The target is a Pru domain-containing protein from Babesia.

Target sequence: MEGCIHTLFQIRAGKCLVEGDLVQPDLRKGTLALVRTEDQLLRVQWSLRDSLEPEEAFYVFEDAYLVRIDECTDGHVYALRFTENDQELLYWMQETSIGIIKGFVDMVNHTIGYRQDNRECTMMDLE

Starting nanobody, numbered sequentially along its chain: QVQLQESGGGLVQAGGSLRVSCAASGRRLSRYTVAWFRQAPGKEREFLAAMTQAAKTKYGDSVRGRFTISRDYAKNSVDLQLDGLRPEDTAVYYCAAAFRSTLSTSEEKYDYWGQGTQVTVSS

Predicted complex (target, then binder):
């Protein structure tokens, strides 16, 4: 494991398990966090609330963002999307305050600094 | 779907060296954790080395400072330098990748696999 990790923002959230077209909630209570590693890299990670170690971690390089899944009207579901990977990571926010959720999402997106630059336009034969 | 292709295998004498390479086209391999495994006939796959997106590494006990994993960003590849080769190192060498950050030695943590490259070490 890396040395000192600094949590920048965190929120109570569960993950969704995606198997093909099937999306099912993982009912375990968790924490979704944006952290900065000792090497000054940004990482999104998810952990069980009673765990010392994240179960999942994904580095970000200005190539990711959180977006609300509007089709899910009975819950607060957000996707973490990456430019380089068409895999969606789905999280359901386990907070009761929409202001807390929106604040977290805005702060994470601002800090990641997603840039839709020429990388998507320079690979014409992909998609 | 990342597609991985190993190269650099071949026949080498005991005590010699070989470099195997794992390349991907159209996807930046630096965005993935990459690991090397090998499988000798009649044996289970064995973890050799892994490197995360932050260049943190882990090595399997069996390679004991003889193998070195590295990234070549210009070639979009992850290489394994095999030094001090022995006949026991004869195996098919596999490259594997995961988008998540992991240094797991378990093959089920890696989602993408190459076809393998044969390394044969003669006495």
């Amino acid at each position: 494991m890396e040395g000192c990790i600094h949590t920048l923002f965190q929120i109570r959230a569960g993950k969704c398990l995606v198997e093909g077209d099937l999306v099912q909630p993982d009912l375990r209570k968790g924490t979704l966090a944006l952290v900065r590693t000792e090497d000054q890299l940004l990482r999104v990670q998810w952990s069980l609330r009673d765990s010392l170690e994240p179960e999942e971690a994904f580095y970000v390089f200005e190539d990711a963002y959180l977006v609300r899944i509007d089709e899910c009207t009975d819950g607060h579901v957000y996707a973490l999307r990456f430019t380089e990977n068409d895999q969606e990571l789905l999280y359901w926010m386990q907070e009761t305050s929409i202001g807390i959720i929106k604040g977290f999402v805005d702060m994470v997106n601002h800090t990641i600094g997603y840039r839709q630059d020429n990388r998507e336009c320079t690979m014409m034969d992909l998609e | 779907q990342v597609q991985l292709q190993e190269s650099g295998g071949g026949l080498v004498q005991a005590g010699g060296s070989l470099r195997v390479s794992c390349a991907a086209s159209g996807r930046r391999l630096s965005r993935y954790t990459v690991a090397w495994f090998r499988q000798a006939p009649g044996k289970e796959r064995e973890f050799l080395a892994a490197m995360t997106q932050a260049a943190k590494t882990k090595y399997g006990d069996s390679v004991r400072g003889r193998f070195t994993i590295s990234r070549d960003y210009a070639k979009n590849s992850v290489d394994l330098q095999l030094d001090g080769l022995r006949p026991e190192d004869t195996a098919v060498y596999y490259c594997a990748a995961a988008f998540r950050s992991t240094l797991s030695t378990s093959e089920e943590k890696y989602d993408y696999w190459g076809q393998g490259t044969q390394v044969t070490v003669s006495s």

All structures and binding effects described here were computed, and none was measured experimentally.

## Candidate 1

The modeled complex suggested that R27Y+R31Y+F99V+R100F greatly loosened binding relative to the starting design. Binder R27 had hydrogen-bonded to the backbone of target E84, while R31 and R100 had formed salt bridges with target D63 and E56, respectively. Binder F99 had rested against target F58, F82 and N85. The variant could not be placed reliably, plausibly because three positive charges facing an acidic surface were gone.

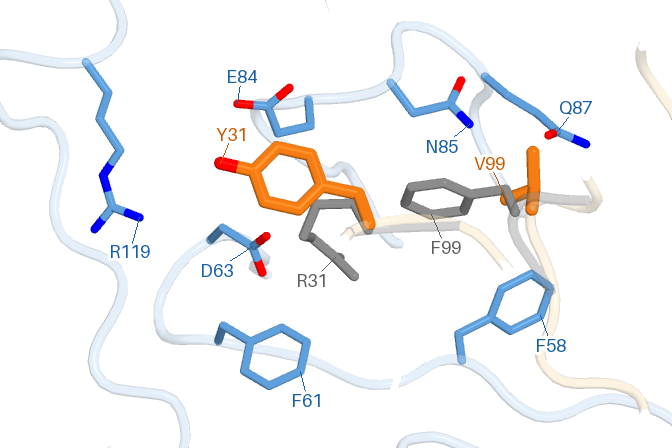
R31Y and F99V overlaid on the earlier pose near target F58, D63 and E84, with old side chains gray, new ones orange and target residues blue. Here and below, any dashes link polar atoms that lie close in one sampled model; a bond that most other predictions lack is treated as absent in the text.

## Candidate 2

In this model, R31N+Q53M+F99S appeared to leave the binder much worse at binding. Besides its salt bridge, binder R31 had hydrogen-bonded to the backbone of target Y59, a residue that binder Q53 also touched. No dependable pose emerged; the shorter side chains at 31 and 99 may have failed to reach their partners.

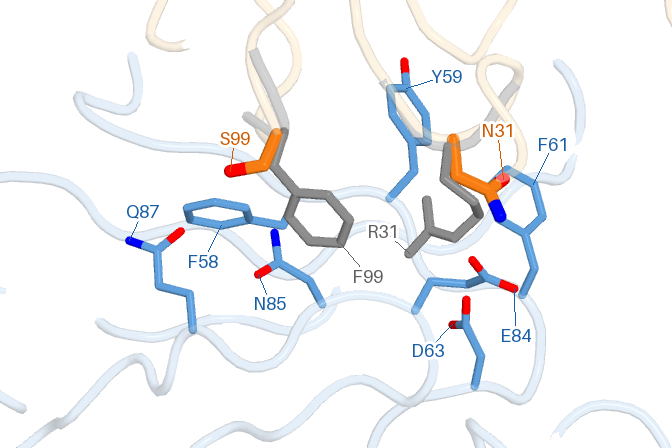
R31N and F99S overlaid on the earlier pose near target F58, Y59 and D63.

## Candidate 3

The G26D+R28Q+R31Q+S101E variant showed sharply reduced predicted binding, and its placement was uncertain. Neutral glutamines could not replace the salt bridges from binder R28 and R31 to target E84 and D63, and the added acids may have repelled that surface.

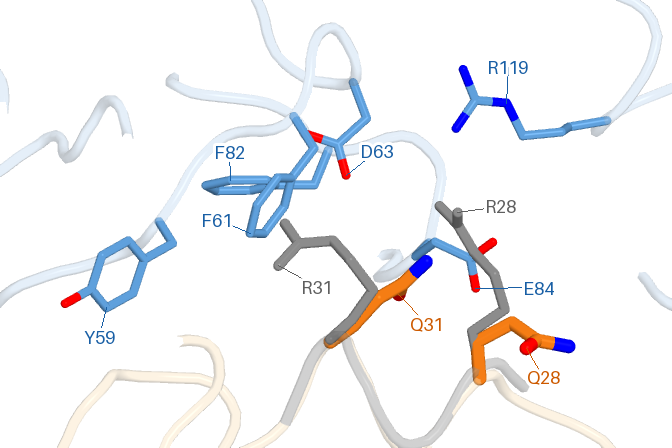
R31Q and R28Q overlaid on the earlier pose near target D63 and E84.

## Candidate 4

Modeling suggested that S101M alone greatly loosened binding. Binder S101 had lain against target A57 and Y59, sharing a backbone-to-backbone hydrogen bond with A57. Methionine gave no reliable pose, perhaps because a long side chain fitted poorly so close to the target strand.

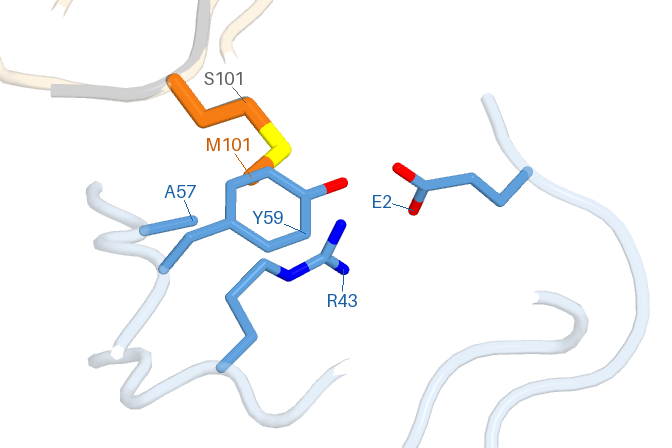
S101M overlaid on the earlier pose near target R43, A57 and Y59.

## Candidate 5

In the model, R28G+A54V+S101R left the binder far worse at binding, with no trustworthy pose. Glycine removed the salt bridge to target E84, while the other mutations enlarged two small residues touching target Y59. Either lost charge pairing or crowding could have contributed.

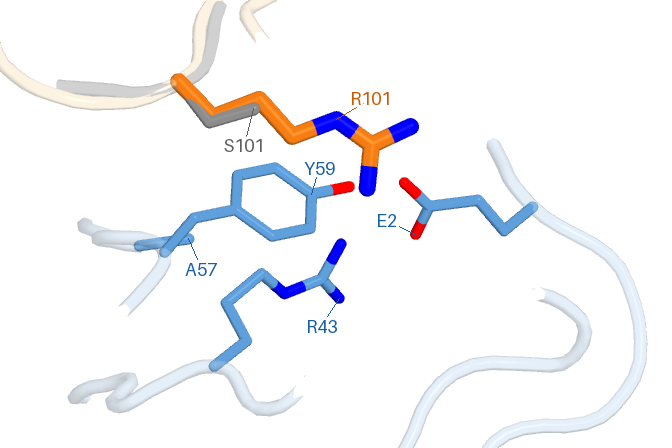
S101R overlaid on the earlier pose near target R43, A57 and Y59.

## Candidate 6

The T33S+A55E+T57A+K58N variant showed much weaker predicted binding and could not be positioned with confidence. None of the original residues had touched the target steadily, so the contacts did not explain the loss.

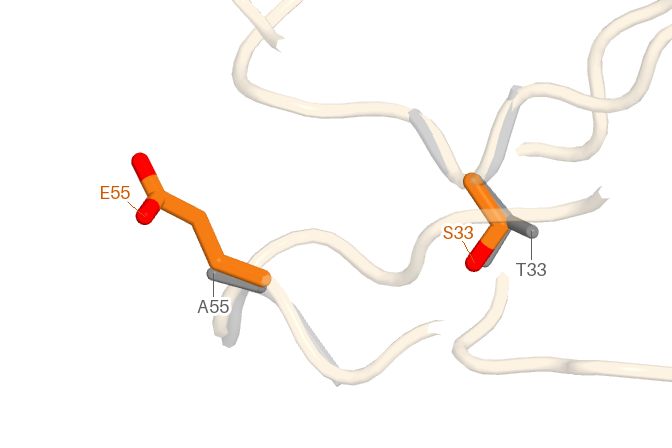
A55E and T33S overlaid on the earlier pose, with no target residue close enough to draw.

## Candidate 7

The model suggested that R27Q+R28F+R31L+F99Q greatly loosened binding. The three arginines of CDR1, the first binding loop, had all engaged target E84. Their replacements offered it no positive charge, glutamine at 99 gave up aromatic packing, and no clear pose remained.

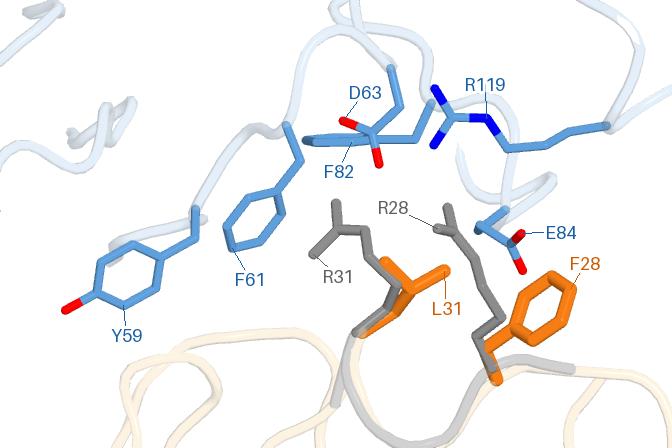
R31L and R28F overlaid on the earlier pose near target F61, D63 and E84.

## Candidate 8

In this model, R28W+R31V+F99M appeared to make binding much worse and left the pose unresolved. Hydrophobic residues at binder positions 28 and 31 presumably could not compensate for the salt bridges to target E84 and D63.

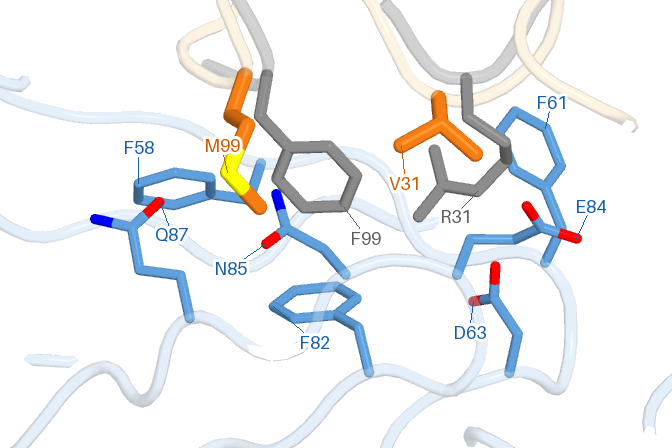
R31V and F99M overlaid on the earlier pose near target D63, F82 and E84.

## Candidate 9

The G26L+K56S+F99I variant showed greatly reduced predicted binding, without a reliable pose. Serine could not keep the salt bridge from binder K56 to target D39, and branched isoleucine may have fitted target F58 and F82 less well than a flat ring.

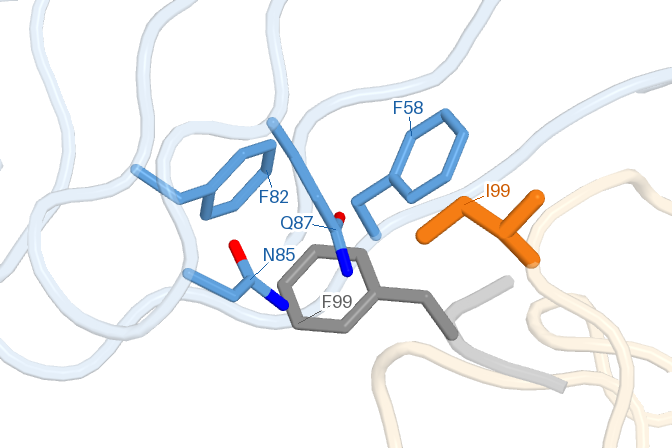
F99I near target F58, F82, N85 and Q87.

## Candidate 10

Modeling suggested that Y32V greatly loosened binding, leaving the placement uncertain. Binder Y32 had only grazed target E84 and N85, so direct contacts explained little. Its ring may instead have supported the shape of the binding loops.

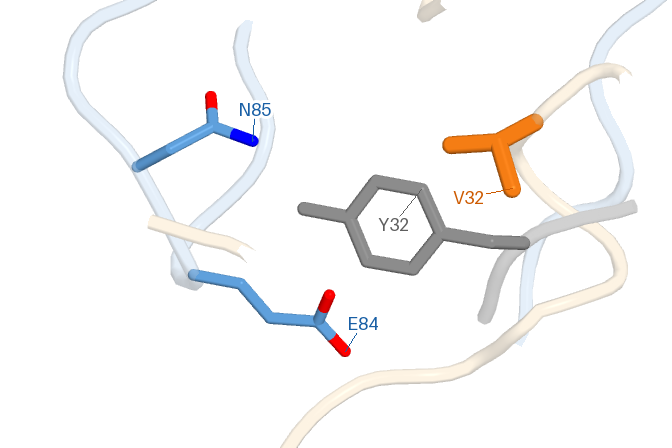
Y32V near target E84 and N85.

## Candidate 11

In the model, R31I+K56R+L103I left the binder far worse at binding, with no settled pose. The mutations at 56 and 103 were conservative, whereas isoleucine at 31 could not pair with target D63. That loss was a plausible cause, although it was not tested alone.

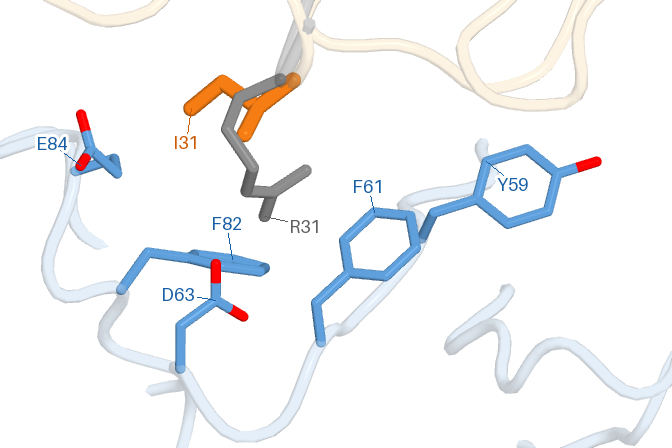
R31I overlaid on the earlier pose near target Y59, F61 and D63.

## Candidate 12

The G26A+R31H+F99I variant showed reduced predicted binding and adopted a different pose. Binder H31 hydrogen-bonded to the backbone of target Y59 and touched F82, but lacked the salt bridge to D63. Binder I99 met target Q87 instead of the aromatic patch, and binder A26 only brushed target E84. The starting nanobody remained the best design so far.

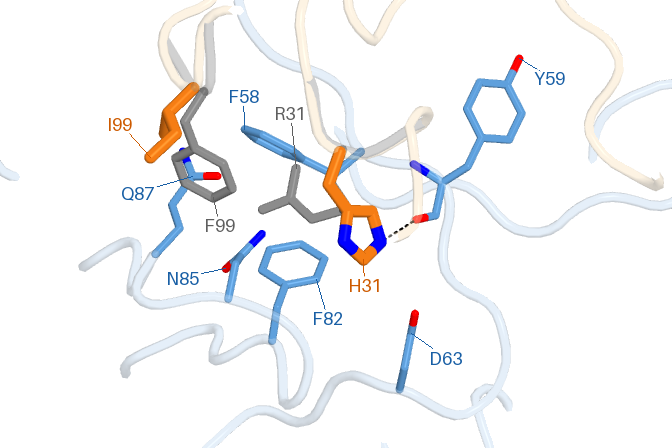
R31H and F99I near target Y59, F82 and Q87, with the old binder overlaid on the new pose.

## Candidate 13

The modeled complex suggested that R31H+A55G+K56R+F99R tightened binding, making this the best design so far. In a shifted pose, binder R99 lay against target F82, hydrogen-bonded to the Y59 backbone and formed a salt bridge with D63. It thus appeared to inherit the polar role of binder R31, whose replacement only rested on target F61.

Binder G55 and R56 made no steady contact, but Y32 and D111 gained hydrogen bonds to target E84 and Q87, respectively. All four mutations were carried forward, their separate contributions unresolved.

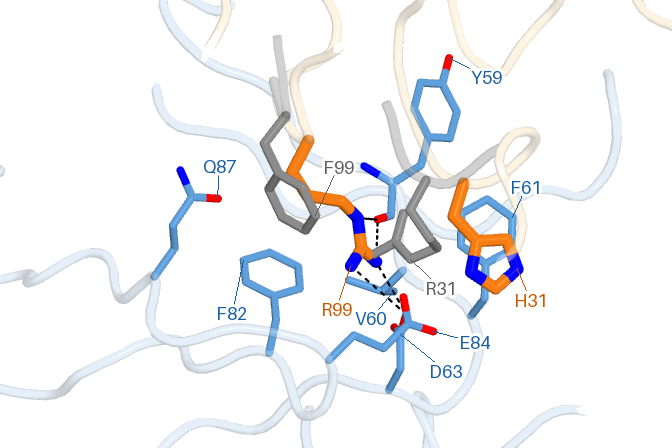
F99R and R31H near target Y59, F61, D63 and F82.

## Candidate 14

In this model, S101D appeared to leave the binder worse at binding than candidate 13. Aspartate retained the contacts with target A57 and Y59 and added a salt bridge to R43, so the contacts did not account for the decline. The cost of stripping water from a carboxylate may have outweighed the new pairing in this setting.

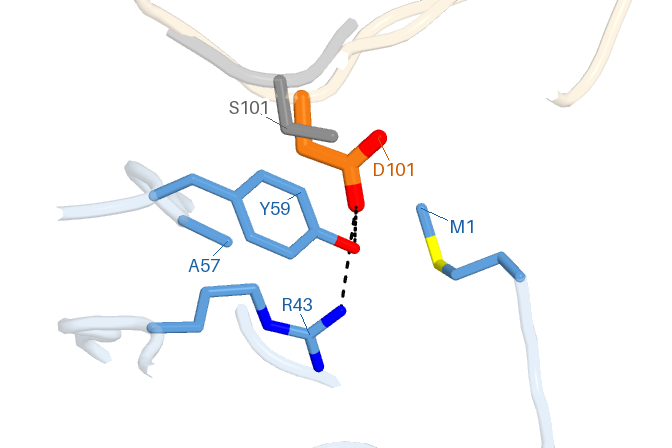
S101D near target R43, A57 and Y59.

## Candidate 15

The H31R+T52N+S101D variant showed improved predicted binding over candidate 13 and became the best design so far. Restored binder R31 touched target E84 as well as F61, binder N52 grazed target Y59, and binder D101 again paired with target R43. Elsewhere, binder R56 gained a salt bridge to target D39, and binder Y32 moved its hydrogen bond from target E84 to N85.

Because S101D alone had been unfavorable, the gain probably depended on one or both accompanying mutations.

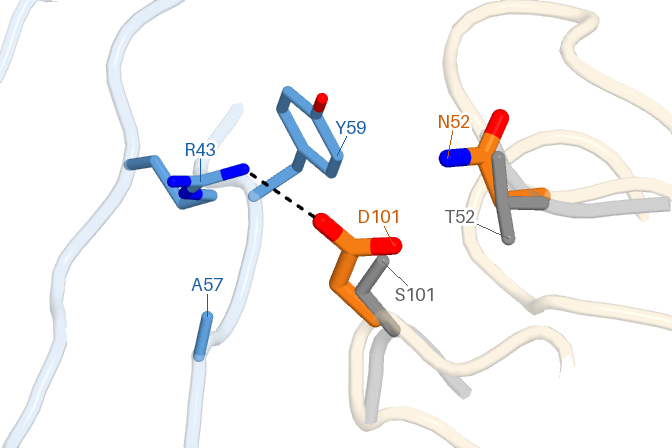
S101D and T52N near target R43, A57 and Y59.

## Candidate 16

Modeling suggested that Y32F+R56Y+D101L+D111P greatly loosened binding relative to candidate 15, with no dependable pose. The mutations removed the tyrosine that had hydrogen-bonded to target N85 and the charges paired with target D39 and R43. Proline may also have distorted the binder's CDR3 loop.

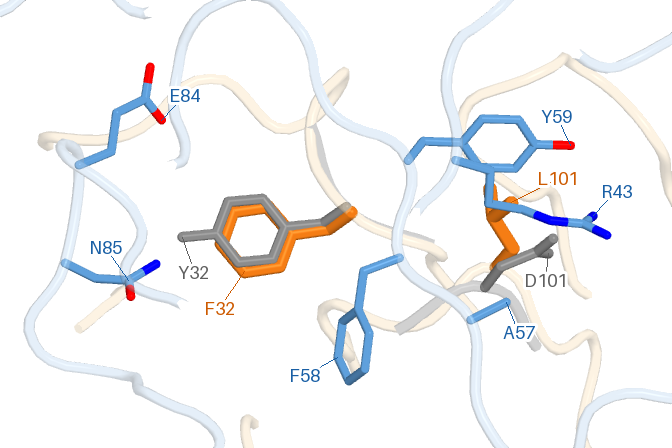
D101L and Y32F overlaid on the earlier pose near target R43, Y59 and N85.

## Candidate 17

In this model, T33S appeared to leave the binder better at binding than candidate 15, and it was kept. Neither threonine nor serine touched the target steadily, so the effect was presumably indirect, perhaps through loop packing. The same mutation had been part of candidate 6, showing that an unfavorable combination can contain a change that helps in another setting.

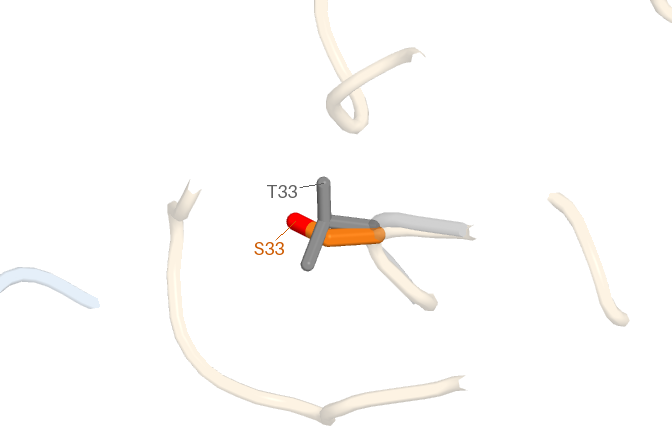
T33S, with no target residue close enough to draw.

## Candidate 18

The R27N+R28K+A54V+D101N variant showed greatly reduced predicted binding compared with candidate 17. Binder N27 and V54 preserved their predecessors' contacts, but K28 lost hold of target E84 despite its positive charge. Binder N101 kept the backbone bond to target A57 without the salt bridge to R43. Binder R31 and R56 also lost salt bridges to target E84 and D39, and a new one from binder R99 to target E84 apparently did not compensate.

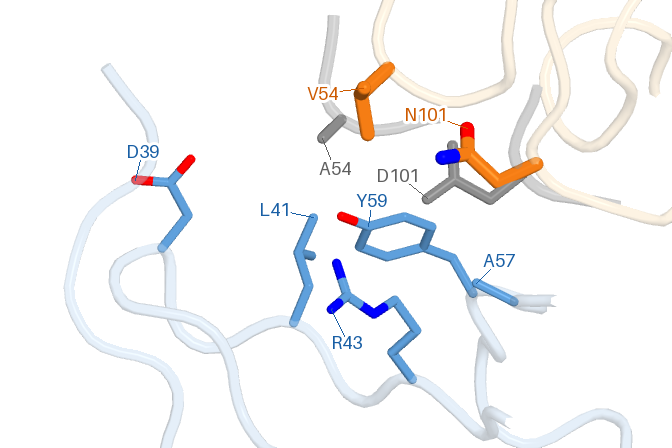
D101N and A54V near target D39, R43, A57 and Y59.

## What the predictions favored

Candidate 17 was the best design overall, with far better predicted binding than the start. It carried T33S+T52N+A55G+K56R+F99R+S101D.

Final sequence: QVQLQESGGGLVQAGGSLRVSCAASGRRLSRYSVAWFRQAPGKEREFLAAMNQAGRTKYGDSVRGRFTISRDYAKNSVDLQLDGLRPEDTAVYYCAAARRDTLSTSEEKYDYWGQGTQVTVSS

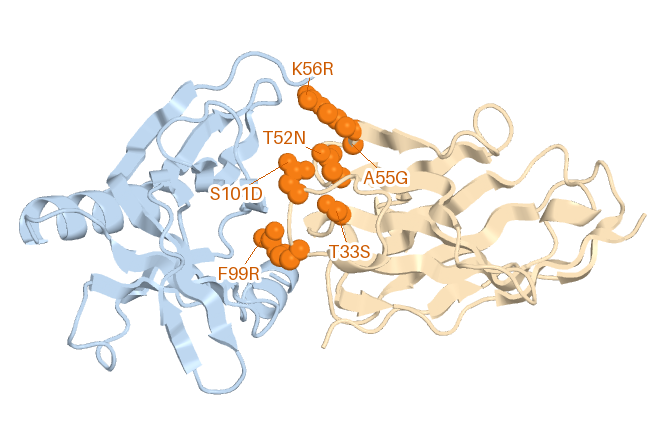
The final complex, with the target pale blue, the binder pale orange and side chains that differ from the start shown as orange spheres.

The predictions favored arginines facing the target's acidic residues: binder positions 27, 28 and 31 at target E84, 31 and 99 at D63, 56 at D39, and 100 at E56. Arginine's long side chain also allowed packing against target F58, F61 and F82. Beside target Y59, the favored arrangement had binder Q53, a small A54 and a short polar residue at 101, whose backbone bonded to target A57. Aspartate there reached target R43 but was favored only alongside other mutations. Tyrosine at binder position 32 and serine at 33 were preferred, possibly for loop shape.

The changes to avoid, according to the predictions, were methionine at 101, valine at 32, and combinations that put other bulky residues at 101 or removed CDR1 arginines without replacing their salt bridges.